# Mutating a nanobody against the Phd antitoxin

The target is the antitoxin Phd (prevent host death protein) from Bradyrhizobium.

Target sequence: MSADDYAEMAEHYRRAKEATKDDFTRRFLEQMERSFRVLAASEAVLEGSRRTRDELERSPSKGPSDEP

Starting nanobody, numbered sequentially along the chain: EVQLLESGGGLVQPGGSLRLSCAASGFISIFTFMSWVRQAPGKGPEWVSGISLLNGNIYYARSVKGRFTISRDNSKNTLYLQMNSLRAEDTAVYYCARIDLRSADFSNPFKPDYRGQGTLVTVSS

A model of the two together, with the target as the first chain:
């Protein structure tokens, strides 16, 4: 799943939480929202790293300070 | 496909204890919420307890909190329900079930689809 997919899941649980008055159910939904938020953030970092790696492999760096 | 098989039910006196098991025969993803659900004669299903594999959080219905303990073993293929201080109103067929947290209808998160035969718990003098 993509970072956007996880963020959509988190938002889905957030909306459900706001629509529910039962404390037990709200706690469950809040914990699920939080977990998917963490997954979204983690996946966004990984997607960025993959894009950077893919770009470097397509256009090898000519950086003069690649530590010898 | 995942098959869930419940066991450990039986006849016990009030105040007694039982331990239920739910063996899974397939892959269980981290996006799974596993639950125990019970159905007493002539009544609708009642969610009892659940555990989220995503974050490890554990949940109990108010009617069983403090008396029942849900857990998993180290192999992660078996779900347990330790039932203590049993009462007549705990008499029911107990089922285990799972929900995919990515596709669940969370307007009803405590009505999982369960498929096993269940295991009968009878609490009687």

Every structure and outcome here comes from computer prediction, and none has been measured in an experiment.

## CDR1 and the contacts around target Q31

Step 1. Nanobody residues S29 in CDR1 and S103 in CDR3 make no consistent contact with the target. What does S29T/S103Y do?

Result: Predicted affinity rises, and this variant becomes the baseline, the design that further mutations build on. Neither new residue engages the target. Nanobody P109 gains contact with target L29, but neither mutation can be credited alone.

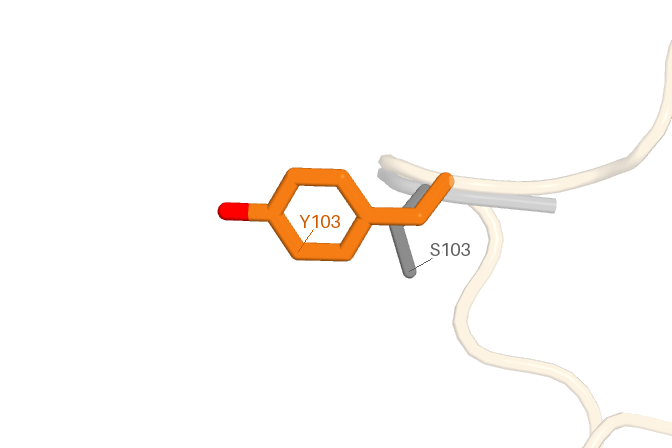
S103Y, with the old side chain gray and the new one orange; target residues, blue in close-ups, are too distant to appear. These views use one predicted model apiece and draw its polar contacts as dashes; the text follows the consensus of the predictions, so the two can differ.

Step 2. Nanobody I30 grazes target L39, while Y59 in CDR2 lies against target F24, F28 and Q31 and hydrogen-bonds to Q31. How does I30V/Y59I fare?

Result: Predicted affinity falls sharply, and the nanobody cannot be placed reliably. Losing the tyrosine's contacts is the likelier cause, though the mutations are not separated.

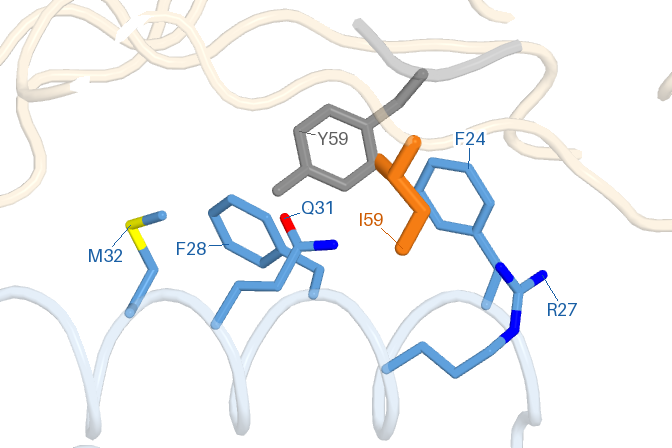
Y59I beside target F24, R27, F28, Q31 and M32.

Step 3. Nanobody T32 has no lasting contact with the target. Does removing its methyl group with T32S matter?

Result: Predicted binding is improved, and T32S joins the baseline. The serine also stays off the target, so the contacts do not explain the gain.

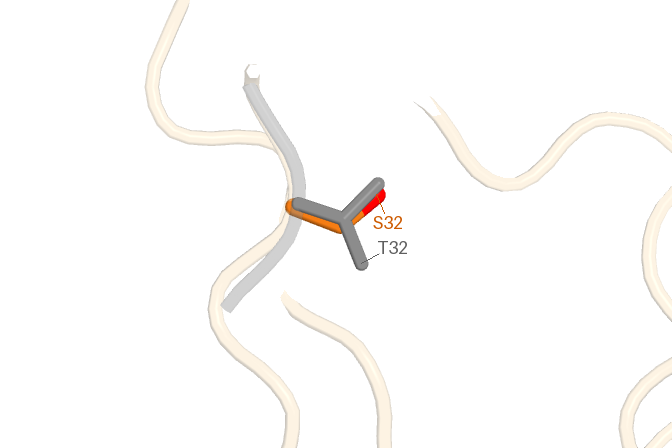
T32S, with no target residue near enough to draw.

Step 4. In this baseline, nanobody Y59 touches target F24, R27, F28 and Q31, still hydrogen-bonding to Q31. What happens with Y59H?

Result: The predicted effect is strongly negative, with no dependable model of the complex. Histidine is aromatic too, but may be too short to cover the phenylalanines and reach Q31.

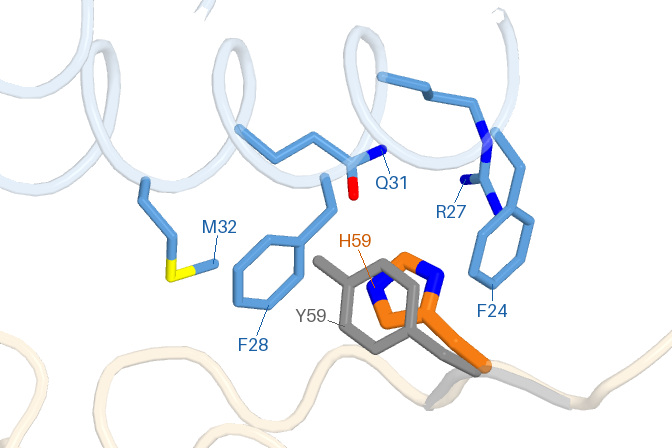
Y59H laid onto the earlier pose, near target F24, R27, F28 and Q31.

## CDR2 along the target helix

Step 5. Nanobody S52 sits against target M32. What is the effect of S52N?

Result: Predicted affinity decreases greatly, and no clear binding mode emerges. The space beside M32 may admit only a small side chain.

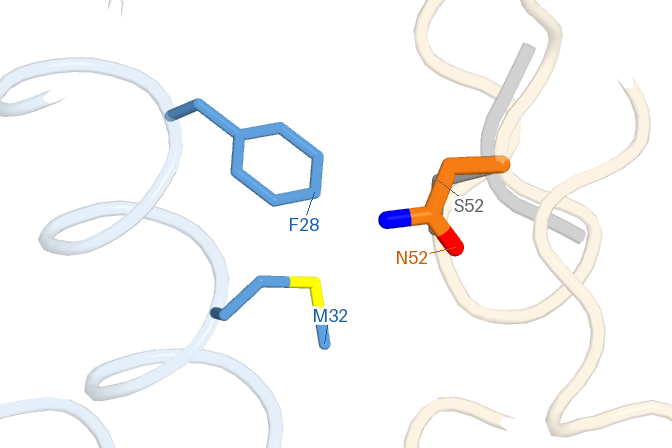
S52N with target F28 and M32.

Step 6. Nanobody L54 rests on target S35, F36 and L39. How does L54Y compare?

Result: Predicted binding is much reduced, leaving the nanobody's position uncertain. A broad, rigid ring probably fits this largely nonpolar patch less well than leucine.

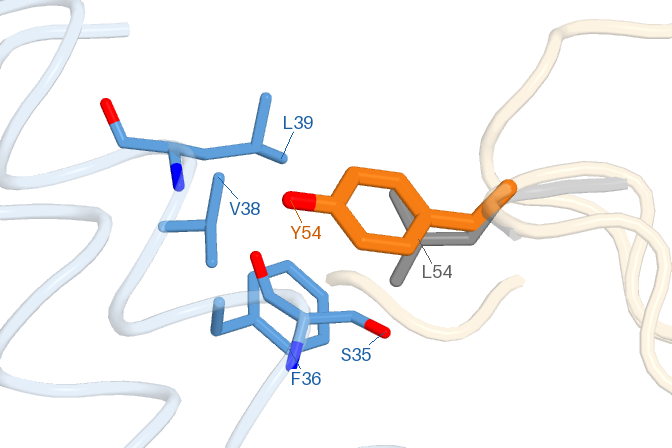
L54Y overlaid on the earlier pose, with target S35, F36, V38 and L39.

Step 7. The nanobody's N57 hydrogen-bonds to target Q31. What follows from N57I?

Result: Predicted binding is essentially unchanged, and the baseline keeps N57. Isoleucine leans against Q31, so packing may compensate for the missing hydrogen bond.

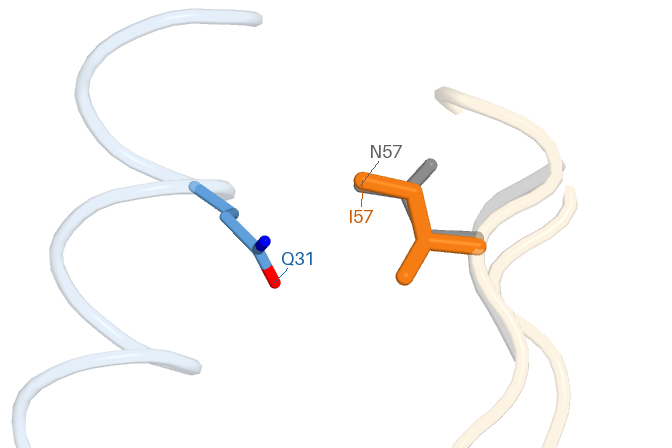
N57I next to target Q31.

## CDR3 and CDR2 around target F28 and M32

Step 8. In the nanobody's CDR3, N108 has no regular target partner and P109 touches target L29. What does N108D/P109L do?

Result: Predicted affinity falls steeply, without a trustworthy bound structure. Losing proline's rigidity could reshape the loop, or the added negative charge could be responsible.

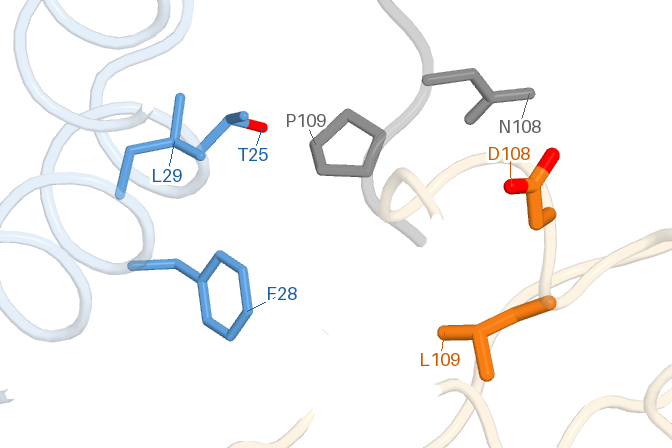
N108D/P109L laid onto the earlier pose, near target T25, F28 and L29.

Step 9. Nanobody F110 contacts target F24, T25 and F28, and N57 hydrogen-bonds to target Q31. How does N57I/F110L fare?

Result: The predicted effect is strongly negative. I57 touches Q31, and L110 keeps F24 and F28 but loses T25. Nanobody S52 also leaves target M32, and Y59 loses its hydrogen bond to Q31. Since N57I alone is neutral, suspicion falls on F110L.

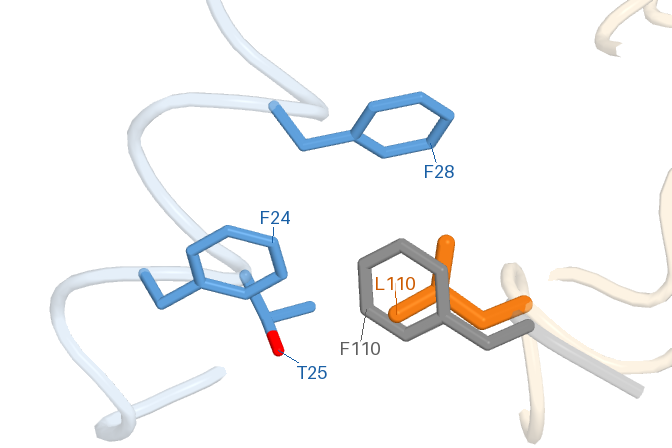
F110L with target F24, T25 and F28.

Step 10. Nanobody N55 hydrogen-bonds to target S35. Nanobody L101 nestles against target M32 and F36, its backbone hydrogen-bonding to target Y13. What about N55D/L101F?

Result: Predicted binding is greatly reduced, and the complex is too uncertain to interpret. A new charge beside S35 or a ring crowding M32 could each contribute.

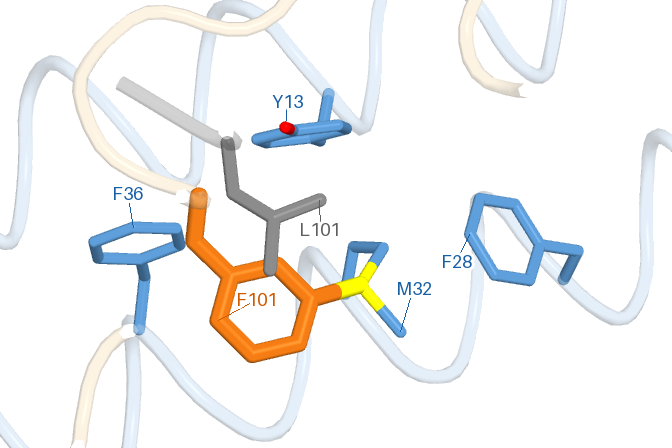
L101F among target Y13, F28, M32 and F36.

Step 11. What if the same leucine, lying against target M32 and F36, changes alone through L101M?

Result: Predicted affinity decreases sharply. M101 keeps the backbone bond and touches target Y13, F28 and M32, but loses F36, while nanobody S52 loses M32. Leucine's branched shape appears to matter beyond its hydrophobicity.

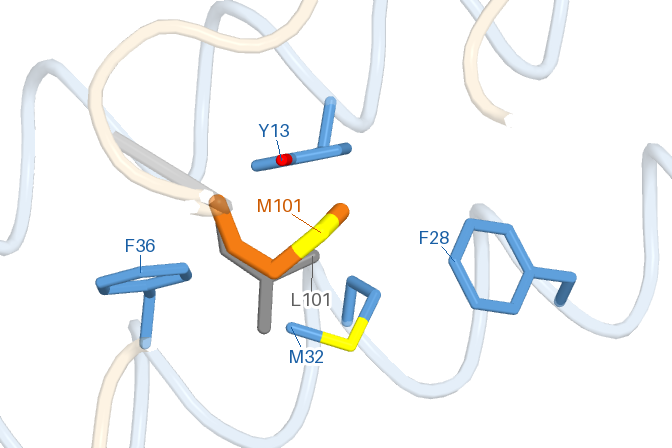
L101M among target Y13, F28, M32 and F36.

Step 12. Back at nanobody S52, which meets target M32, what does S52D do?

Result: Predicted affinity falls a long way, with no convincing placement on the target. Like asparagine, aspartate is larger than serine, so crowding could explain both. Burying a charge beside methionine may add to the cost.

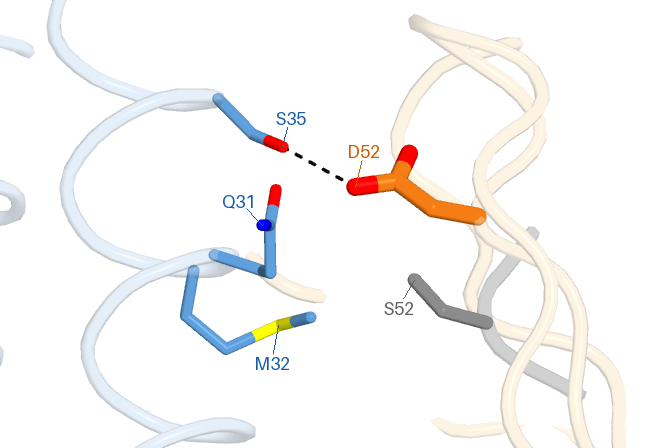
S52D near target Q31, M32 and S35.

Step 13. Nanobody S32 has no stable target contact, whereas S52 touches target M32. How does S32T/S52N compare?

Result: Predicted binding is severely reduced, and the bound arrangement is unresolved. This fits steps 3 and 5, since the pair reverses a favorable mutation and repeats an unfavorable one.

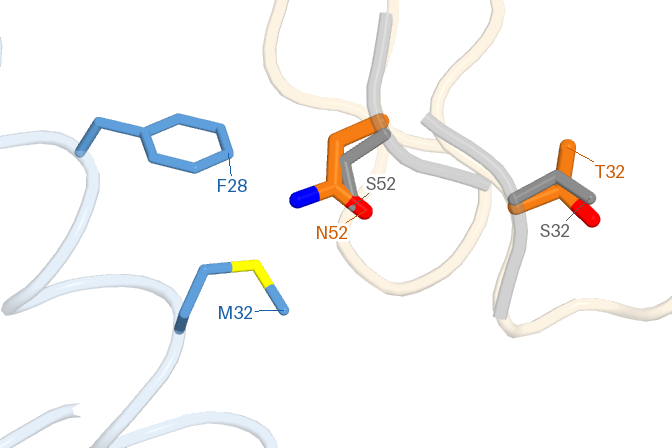
S32T/S52N with target F28 and M32.

Step 14. Nanobody F110 spans target F24, T25 and F28. What does F110L do alone?

Result: There is a large decrease in predicted affinity. L110 retains only F28, suggesting that leucine cannot cover the surface the aromatic ring does.

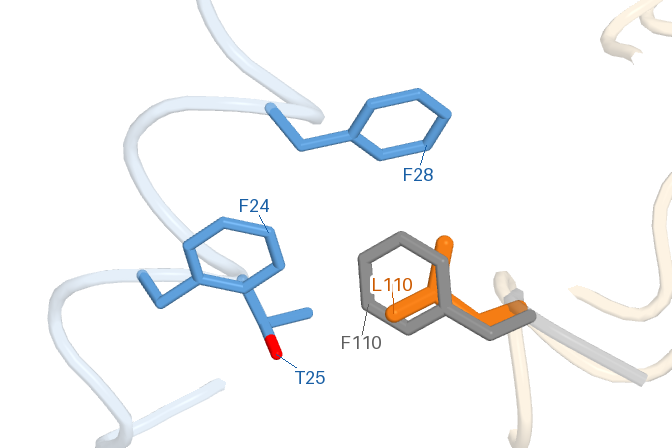
F110L beside target F24, T25 and F28.

Step 15. Nanobody N55 hydrogen-bonds to target S35, while Y59 lies along target F24, R27, F28 and Q31, hydrogen-bonding to Q31. What comes of N55F/Y59M?

Result: The predicted effect is heavily negative. F55 touches target S35 and V38, and M59 keeps F24, R27 and F28, but neither forms a hydrogen bond. Nanobody P109 gains F28, while S52, L54 and R102 lose target M32, F36 and M9, respectively. The new nonpolar contacts apparently cannot offset these losses, though each mutation's share is unknown.

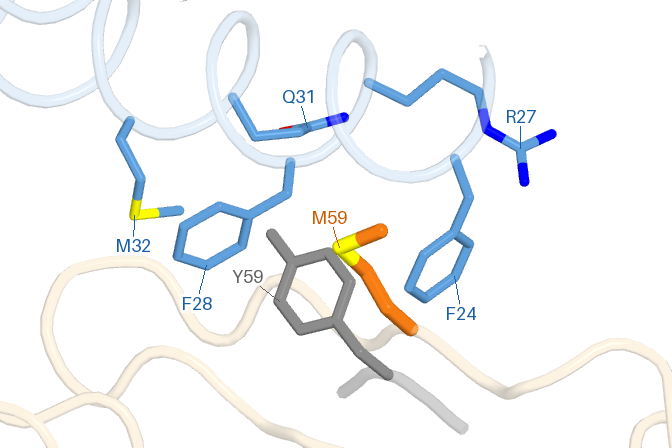
Y59M with target F24, R27, F28, Q31 and M32.

## The surface from target Y13 to L39

Step 16. Nanobody A104 in CDR3 only brushes target Y13. What happens with A104I?

Result: Predicted affinity increases, and A104I enters the baseline. I104 packs against target Y13 and F28, plausibly filling space between their rings that alanine leaves open. Nanobody F106 also gains target L29, while R102 loses target M9.

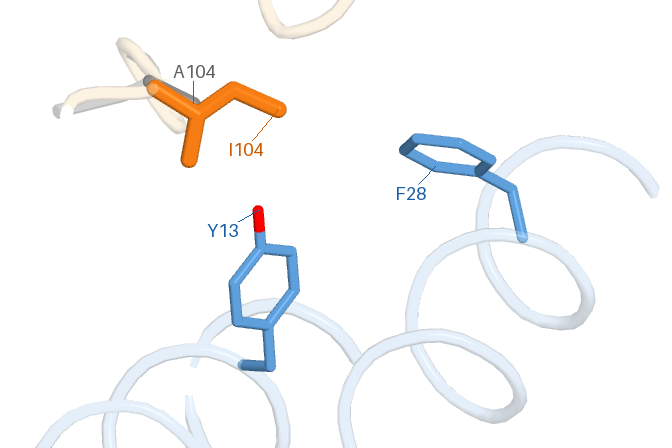
A104I with target Y13 and F28.

Step 17. Nanobody L54 meets target S35, F36 and L39, and L101 meets target M32 and F36, with a backbone hydrogen bond to Y13. How does L54M/L101D fare?

Result: Predicted affinity falls drastically, and no reliable complex is modelled. Placing aspartate's charge among nonpolar side chains is a likely cause, although L54M may contribute.

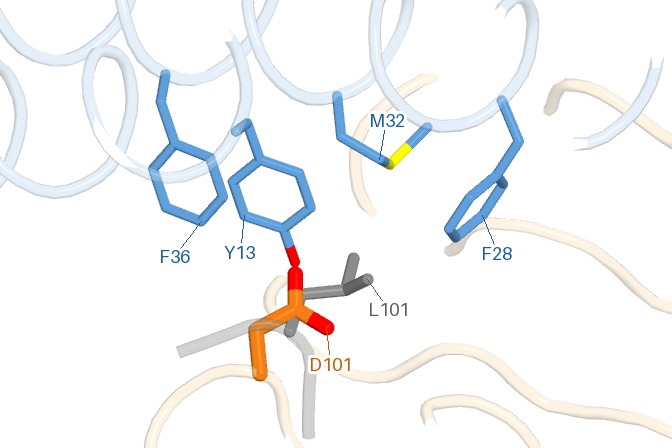
L101D overlaid on the earlier pose, among target Y13, F28, M32 and F36.

Step 18. With I104 in place, nanobody F110 still contacts target F24, T25 and F28. What does F110L do here?

Result: Predicted binding is reduced, though less severely than in step 14. L110 holds F24 and F28 but loses T25, and nanobody P109 picks up target L29. The packing of I104 against F28 may cushion the loss.

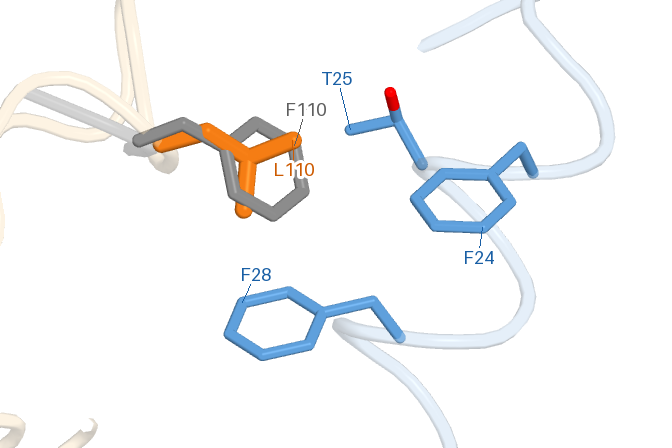
F110L near target F24, T25 and F28.

Step 19. On this baseline, what is the effect of N57I/F110L, changing the nanobody's N57, bonded to target Q31, and F110, set against target F24, T25 and F28?

Result: Predicted affinity decreases. I57 rests on Q31, L110 again misses T25, and nanobody P109 gains target L29. The resemblance to step 18 points to the missing ring.

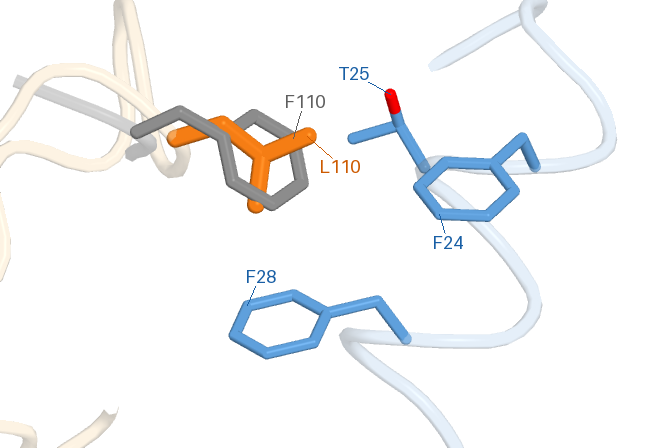
F110L alongside target F24, T25 and F28.

## What this target wants from a binder

The best design is the baseline from step 16, carrying S29T/T32S/S103Y/A104I. Its predicted binding is far better than the starting nanobody's, and its interface is modelled with confidence.

Final sequence: EVQLLESGGGLVQPGGSLRLSCAASGFITIFSFMSWVRQAPGKGPEWVSGISLLNGNIYYARSVKGRFTISRDNSKNTLYLQMNSLRAEDTAVYYCARIDLRYIDFSNPFKPDYRGQGTLVTVSS

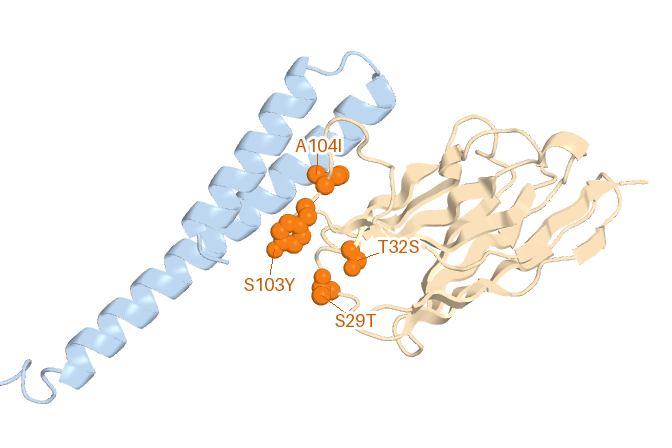
The final complex, with the target pale blue, the nanobody pale orange and side chains that differ from the start as orange spheres.

The predictions favor close hydrophobic coverage of the target's helices, especially Y13, F24, F28, M32 and F36. On the nanobody, that means aromatic rings at Y59 and F110, leucines at 54 and 101, and a branched nonpolar side chain such as isoleucine at 104. Nanobody F31, F33, W47, R102 and F106 also contact the target, but their alternatives are untested.

Polar contacts lie alongside this surface: nanobody N55 hydrogen-bonds to target S35, and nanobody N57 and Y59 to target Q31. Position 57 also tolerates isoleucine, while 55 is only varied together with other positions. The predictions prefer a small serine at nanobody position 52. They also favor S32 and the T29/Y103 pair, for reasons that direct contacts do not reveal.

The changes to avoid in the nanobody, by these predictions, are larger residues at 52, tyrosine at 54, smaller side chains at 59 or 110, and replacing L101, even with methionine.